The target is UPF0235 protein OA2633_10629, from Alphaproteobacteria.

Target sequence: MKDGLRLFVRVQPRASRAGFDGARAGTDGRIRLAARVRAAPDKGAANTELCALTAKTLGVPKSTVSVIAGATQREKTLLVRSEESIQLLDAVTALLHDPGS

Starting nanobody, numbered sequentially along the chain: QVQLQESGGGLVQAGGSLRLSCAASGGTSRIALMGWFRQAPGKEREFVAASWKIGGITYYADSVRGRFTISRDNAKNTVYLEMNSLKPEDTAVYYCAAIRRRSGSRTRGPSERFWGQGTQVTVSS

A model of the two together, with the target as the first chain:
């Protein structure tokens, strides 16, 4: 059975540029990665782009990233079905942190 | 060079609790993540929990979610792992890990990664 890393995100669809904007507090008080996707909020297109963006950013195959909660909501949970290695945690670290110190 | 010192391991009966600590010293200003991995005999080292400095963000392996709690004291550069409802399958050497972000003008590349010596946790039935 493969282990998976859960990432909590908040998605802004229809953005002019795709990317991540670090960690932000969500509506439930949980800290979430702020993500921008270019796709319209169509239930398939935004999720497909989000998974692809996440996979590219983390350096993992797209097939290892899926939406496991919040498929029709802005606040979503992603699962990364890759080994939770120190290398993957390093990539997540880069994703979460501001450029400064 | 970051040095990591674990403590708090031991022998405990199933259902019991333990608290592990890991103190970091030496060049700690850019430590962005501290966390725990574990390795049972004959198995690969596996992820347990991580705590990122930014936002107080934590992640847990599914096998420990709801039973283990990671916390950190940034003033002491220390991370803790509260382990409750322990099971025999939690038996392993627990390793502290840290990721330190590189400084300067680097834009990409792996951060520095550090490992502790490990502390034994044994859960008997």
């Amino acid at each position: 059975m493969k282990d998976g890393l859960r990432l909590f995100v908040r998605v802004q669809p229809r953005a002019s540029r795709a990317g991540f904007d670090g960690a932000r507090a969500g509506t439930d008080g949980r800290i979430r990665l702020a993500a921008r996707v270019r796709a319209a909020p169509d239930k398939g297109a935004a999720n497909t782009e989000l998974c692809a963006l996440t996979a590219k950013t983390l350096g993992v195959p797209k097939s290892t990233v899926s939406v496991i909660a919040g498929a029709t909501q802005r606040e979503k949970t992603l699962l990364v079905r890759s080994e939770e290695s120190i290398q993957l945690l390093d990539a997540v670290t880069a994703l979460l942190h501001d450029p400064g110190s | 060079q970051v040095q990591l010192q674990e403590s708090g391991g031991g022998l405990v009966q199933a259902g019991g609790s333990l608290r592990l600590s890991c103190a970091a010293s030496g060049g700690t200003s850019r430590i962005a993540l501290m966390g725990w991995f574990r390795q049972a005999p004959g198995k690969e080292r596996e992820f347990v929990a991580a705590s990122w400095k930014i936002g107080g963000i934590t992640y847990y392996a599914d096998s420990v979610r709801g039973r283990f709690t990671i916390s950190r004291d940034n003033a002491k550069n220390t991370v803790y792992l509260e382990m409750n409802s322990l099971k025999p399958e939690d038996t392993a050497v627990y390793y502290c890990a840290a990721i330190r972000r590189r400084s300067g003008s680097r834009t990409r590349g792996p951060s520095e990664r550090f490992w502790g010596q490990g502390t034994q946790v044994t859960v008997s039935s």

All structures and outcomes here come from computer prediction rather than measurement, and real binding may differ.

Trial 1. What do Y59L and A97G do to the starting nanobody?

Result: The pair is disfavored by the calculation and is dropped. In the binder's CDR2, Tyr59 lies along the target strand from Leu5 to Phe8, whereas leucine reaches only Gly4 and Leu5. In CDR3, glycine gives up Ala97's faint touch on target Ile86. Reduced packing may be the cost, but neither edit can be blamed alone.

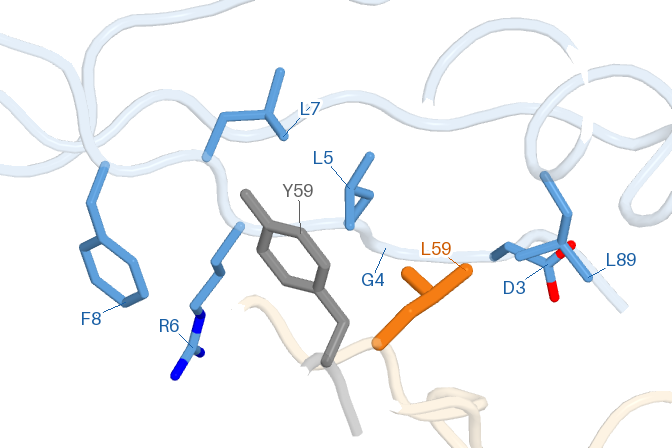
Y59L beside target Asp3 to Phe8 and Leu89, with the old side chain in gray, the new one in orange and target residues in blue. Dashes in these pictures mark polar contacts in a single prediction; only those that persist from model to model count as bonds in the text.

Trial 2. How does Y59D fare on its own?

Result: This variant is expected to be a stronger binder and becomes the working design. Asp59 covers less of the strand than tyrosine, but still touches target Leu5 and Arg6 and adds a hydrogen bond to the Arg6 backbone. Binder Phe47 and Trp52 now meet target Leu5, and binder Ile54 meets Ala23. A short, acidic hydrogen-bond acceptor seems to suit this exposed backbone beside an arginine.

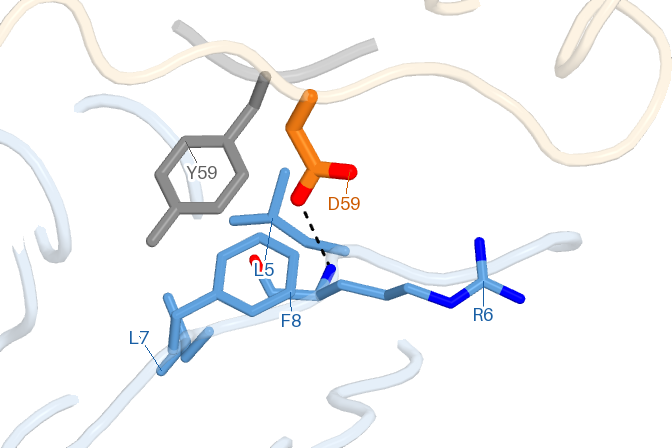
Y59D with target Leu5, Arg6, Leu7 and Phe8.

Trial 3. What follows from I99T in CDR3?

Result: The calculation disfavors it, so Ile99 stays. Isoleucine rests against Leu89 and Asp90 on the target helix, while the smaller, more polar threonine only grazes Asp90. Binder Ser111 also loses its hydrogen bond to Asp90. The position probably needs enough nonpolar bulk to reach Leu89.

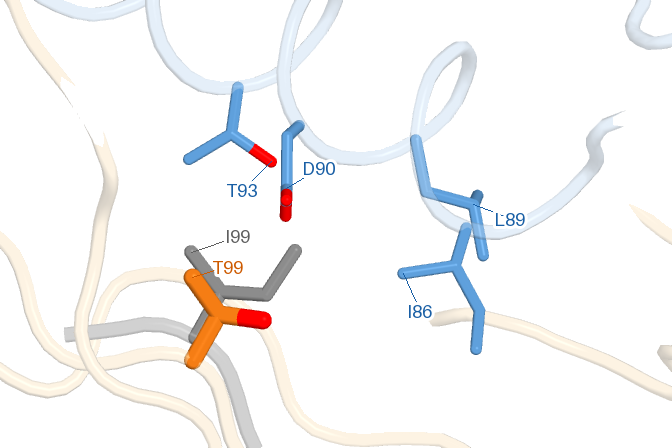
I99T with target Ile86, Leu89, Asp90 and Thr93.

Trial 4. What happens with I54Y and I57V in CDR2?

Result: A much weaker binder is expected, and the working design is unchanged. Before the edits, Ile54 touches target Ala23, Leu96 and His97, and Ile57 touches Ile31 and Leu96. The variant has no reliable placement on the target, so contacts cannot show whether the larger tyrosine or the shorter valine is responsible.

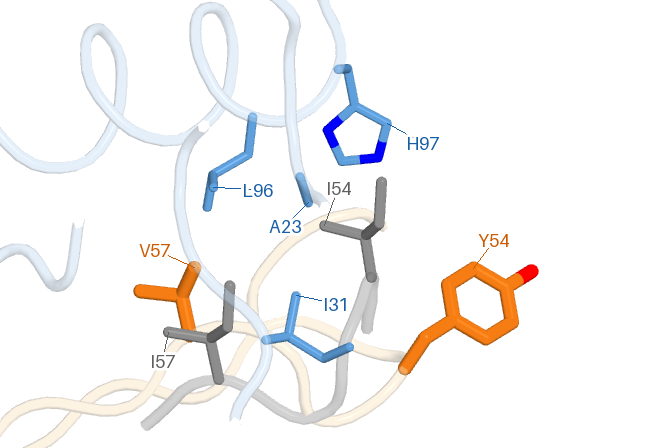
I54Y and I57V laid onto the earlier design's pose, with target Ala23, Ile31, Leu96 and His97.

Trial 5. How do W52L and D59M compare with the working design?

Result: Together they are disfavored and are set aside. In CDR2, Trp52 spans target Leu5, Leu89, Val92, Thr93 and Leu96 and hydrogen-bonds to Thr93. Leucine retains only Leu96. Met59 keeps target Leu5 but loses Arg6 and the bond to its backbone. Either loss could account for the decline.

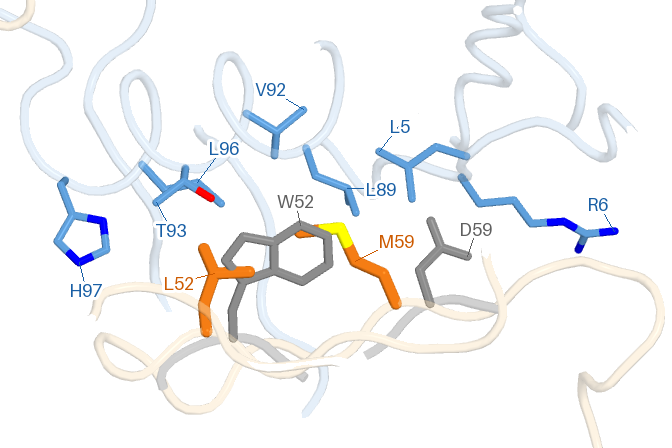
W52L and D59M with target Leu5, Arg6, Leu89, Val92, Thr93, Leu96 and His97.

Trial 6. What is the effect of I54K with D59L?

Result: The calculation strongly disfavors this pair, and neither edit is kept. Lys54 still touches target His97 and hydrogen-bonds to the Leu96 backbone, but gives up packing against Ala23 and Leu96. Leu59 leaves target Leu5 and Arg6 for Ile31, and binder Phe47 and Trp52 lose Leu5 too. The binder appears to shift away from the strand.

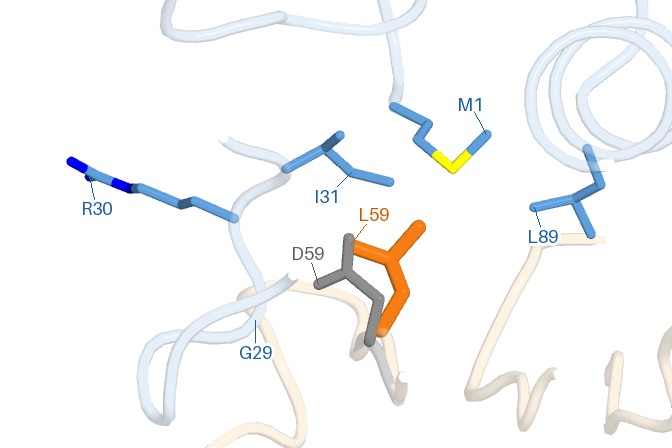
D59L with the old binder laid onto the new pose, showing target Met1, Gly29, Arg30, Ile31 and Leu89.

Trial 7. What does G55P do in CDR2?

Result: Predicted binding is about the same, and the working design keeps Gly55. Glycine only brushes target Ile31, while proline settles against Ala23, Ile31 and Leu96. Neighboring binder Ile54, however, loses Ala23, Leu96 and His97. The gains and losses may roughly cancel.

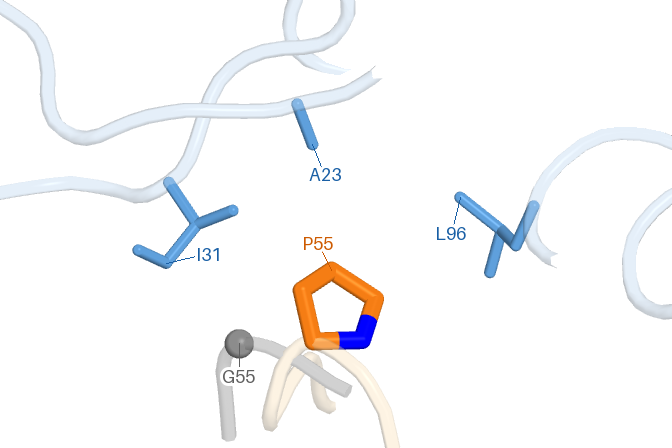
G55P with target Ala23, Ile31 and Leu96.

Trial 8. How does the binder respond to W52V and S111Y?

Result: It is expected to bind far more weakly, so both edits are discarded. The working design has Trp52's broad contact with the target helix and Leu5, plus a hydrogen bond from CDR3 Ser111 to target Asp90. Valine may be too small for the first role, or tyrosine too large for the second, but no dependable complex is predicted to settle this.

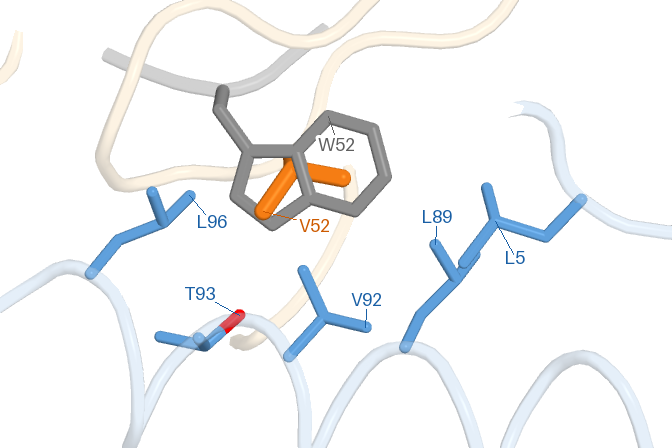
W52V with target Leu5, Leu89, Val92, Thr93 and Leu96.

Trial 9. What comes of D59W with R113L?

Result: These edits are heavily disfavored and go no further. Trp59 keeps target Leu5 but trades Arg6 and its backbone bond for Ser85, Leu88 and Leu89. In CDR3, Leu113 touches target Ile86 but cannot replace arginine's salt bridge to Asp90. The added nonpolar contact apparently fails to make up for the lost polar pairings.

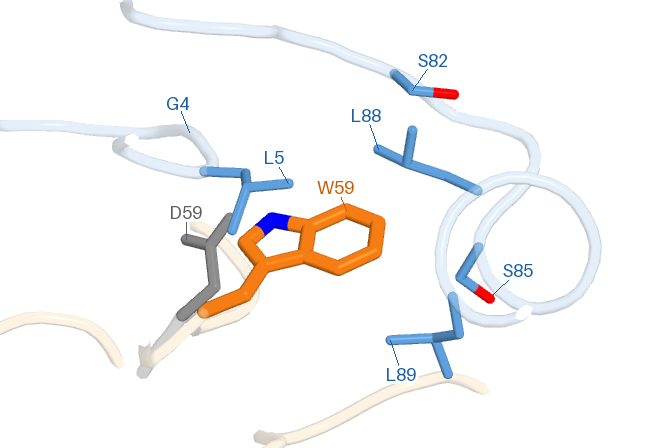
D59W with the old binder laid onto the new pose, showing target Gly4, Leu5, Ser82, Ser85, Leu88 and Leu89.

Trial 10. What do G55F and I57W do together?

Result: The calculation favors them, and both enter the working design. Where glycine hardly meets the target, Phe55 lies against target Ala23, Ile31, Leu33 and Leu96. Trp57 keeps isoleucine's contact with Leu96, adds target Leu7, Phe8 and Leu33, and hydrogen-bonds to the Ile31 backbone in place of packing there. Binder Asp59 also gains a salt bridge to target Arg6. The rings probably fill a hydrophobic patch between the strands and helix, though they share the credit.

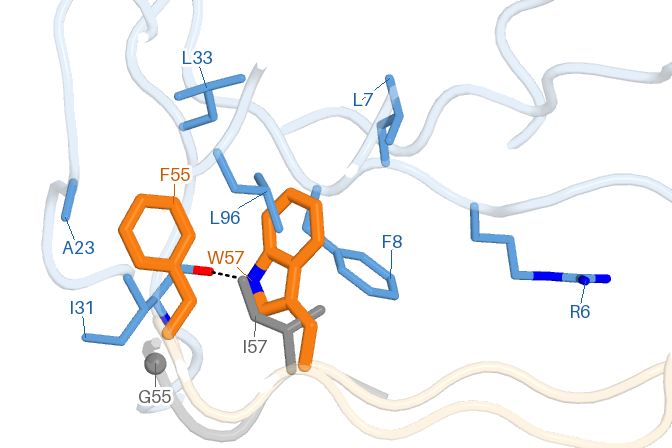
I57W and G55F with target Arg6, Leu7, Phe8, Ala23, Ile31, Leu33 and Leu96.

Trial 11. What is the consequence of L33K in the binder's CDR1?

Result: Much weaker binding is predicted, and leucine is retained. Binder Leu33 sits against target Leu89, and with lysine the complex has no trustworthy arrangement. Burying a charge against this nonpolar part of the helix is a plausible cause.

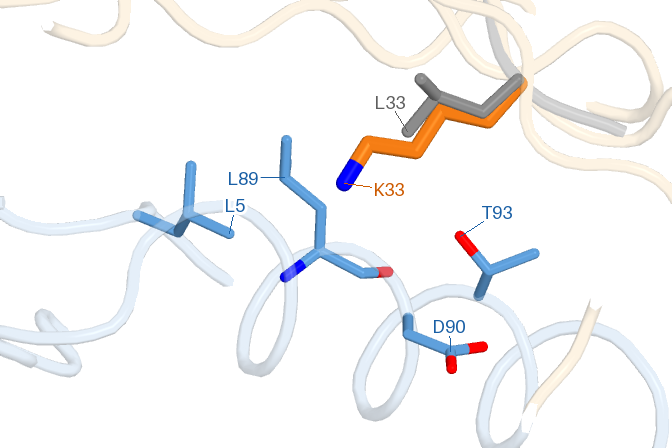
L33K laid onto the earlier design's pose, with target Leu5, Leu89, Asp90 and Thr93.

Trial 12. How does W52F fare?

Result: The calculation shows little preference, so Trp52 remains. Phenylalanine holds target Leu5, Val92 and Leu96 but gives up Leu89 and Thr93, including the hydrogen bond. That bond therefore seems dispensable. An aromatic ring may matter more, consistent with the poorer showing of the pairs containing Leu52 or Val52.

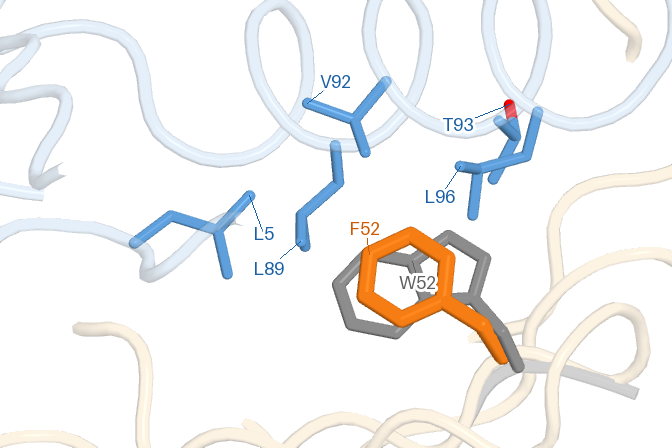
W52F with target Leu5, Leu89, Val92, Thr93 and Leu96.

Trial 13. What happens with W57I and R113W?

Result: This combination is expected to be a weaker binder and is not adopted. Ile57 returns to target Ile31 and Leu96, losing Leu7, Phe8, Leu33 and the backbone hydrogen bond. Trp113 keeps target Ile86 and adds Leu89, but forfeits the salt bridge to Asp90. Both changes remove plausible anchors, and their effects cannot be separated.

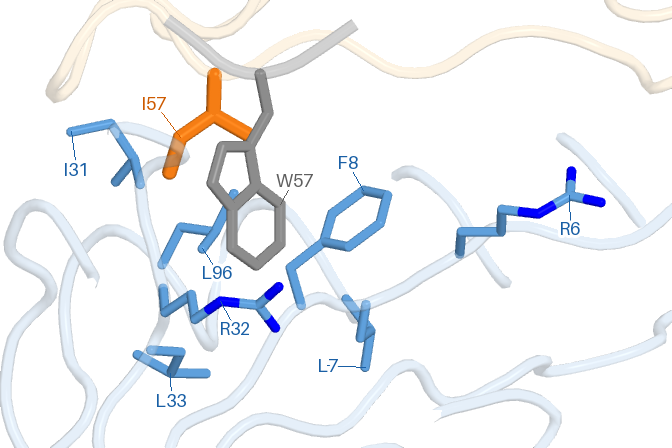
W57I with target Arg6, Leu7, Phe8, Ile31, Arg32, Leu33 and Leu96.

Trial 14. What do W57P and S111G bring?

Result: They are sharply disfavored, leaving the working design as it is. Proline has neither Trp57's reach nor its ring NH for bonding to the target Ile31 backbone. Glycine lacks the hydroxyl that Ser111 offers target Asp90. The variant's position on the target is too uncertain to assign the loss to either edit.

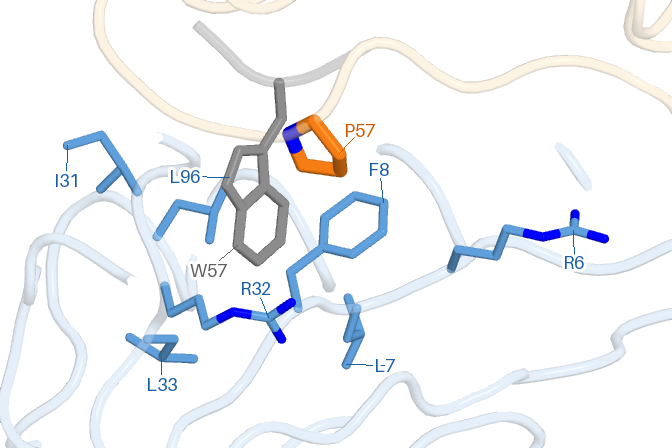
W57P laid onto the earlier design's pose, with target Arg6, Leu7, Phe8, Ile31, Arg32, Leu33 and Leu96.

Trial 15. How do R101V and R102H in CDR3 perform?

Result: A stronger binder is expected, and the working design takes both edits. Val101 keeps arginine's packing against target His97 but not its hydrogen bond. His102 bonds to His97 through its own backbone, whereas Arg102 has no stable contact. Binder Phe55 also gains target Gly22 and Arg32, and Ile99 exchanges Ile86 for Thr93. Shedding the long, charged side chains may let the loop settle around the helix end, although neither edit is tested alone.

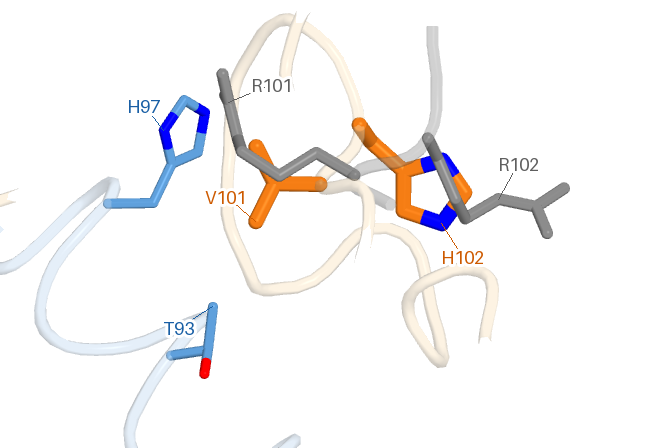
R101V and R102H with target Thr93 and His97.

Trial 16. What is the outcome of L33I with R106S?

Result: The pair is strongly disfavored and is left behind. Binder Leu33 meets target Leu89, while Arg106 in CDR3 lies against Ala94 and Asp98 and hydrogen-bonds to the backbone of Asp98 and Pro99. Serine probably cannot reach as far, and isoleucine branches differently from leucine. No convincing complex emerges to distinguish these explanations.

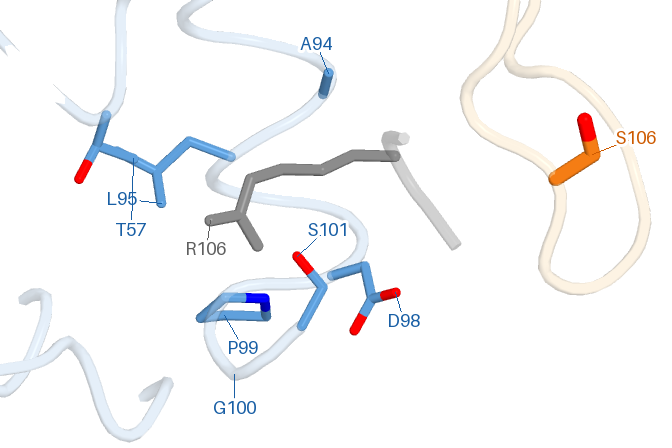
R106S laid onto the earlier design's pose, with target Thr57, Ala94, Leu95 and Asp98 to Ser101.

Trial 17. What follows from L33F and W57S?

Result: The variant is expected to be a far weaker binder and is rejected. Phenylalanine may crowd the spot where binder Leu33 meets target Leu89. Serine removes the ring that covers target Leu7, Phe8, Leu33 and Leu96. Without a reliable predicted placement, both remain conjectures.

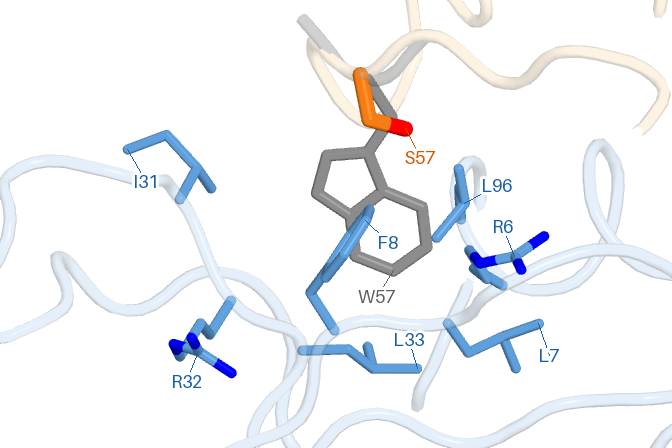
W57S laid onto the earlier design's pose, with target Arg6, Leu7, Phe8, Ile31, Arg32, Leu33 and Leu96.

The best design overall carries G55F, I57W, Y59D, R101V and R102H. It is expected to be a much stronger binder than the starting nanobody, and its interface is predicted with confidence.

Final sequence: QVQLQESGGGLVQAGGSLRLSCAASGGTSRIALMGWFRQAPGKEREFVAASWKIFGWTDYADSVRGRFTISRDNAKNTVYLEMNSLKPEDTAVYYCAAIRVHSGSRTRGPSERFWGQGTQVTVSS

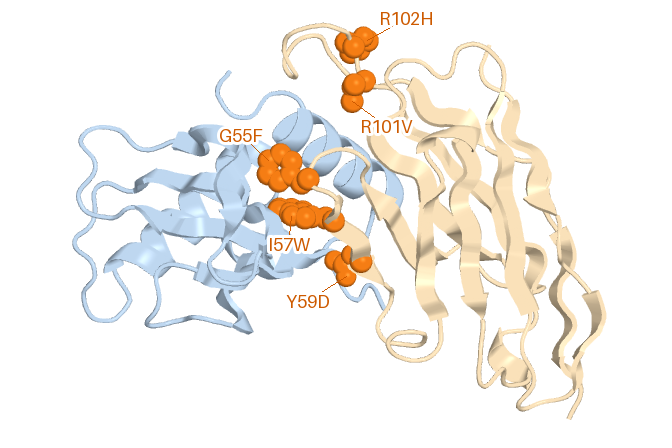
The whole final complex, with the target in pale blue, the binder in pale orange and side chains that differ from the start as orange spheres.

The predictions favor a binder that covers the nonpolar face of the target helix and the strands beside it. On the helix, binder Leu33, Phe37, Phe47 and Ile99 surround target Leu89, an aromatic residue at binder position 52 reaches Val92 and Leu96, and Ile54 meets Leu96 and His97. Large rings at binder positions 55 and 57, favored as a pair, extend this cover to target Leu7, Phe8, Ala23, Ile31 and Leu33.

Around that core, the predictions favor polar partners: binder Asp59 at target Arg6, Ser111 and Arg113 at Asp90, and Arg106 at Asp98 and Pro99. Valine and histidine at binder positions 101 and 102 are together preferred to arginines near target His97.

Single edits argue against lysine at binder position 33 and threonine at 99. On the less certain evidence of paired edits, the predictions also discourage other replacements of binder Leu33, nonaromatic residues at 52, tyrosine or lysine at 54, smaller residues at 57, hydrophobic replacements at 59 or 113, and the loss of Arg106 or Ser111.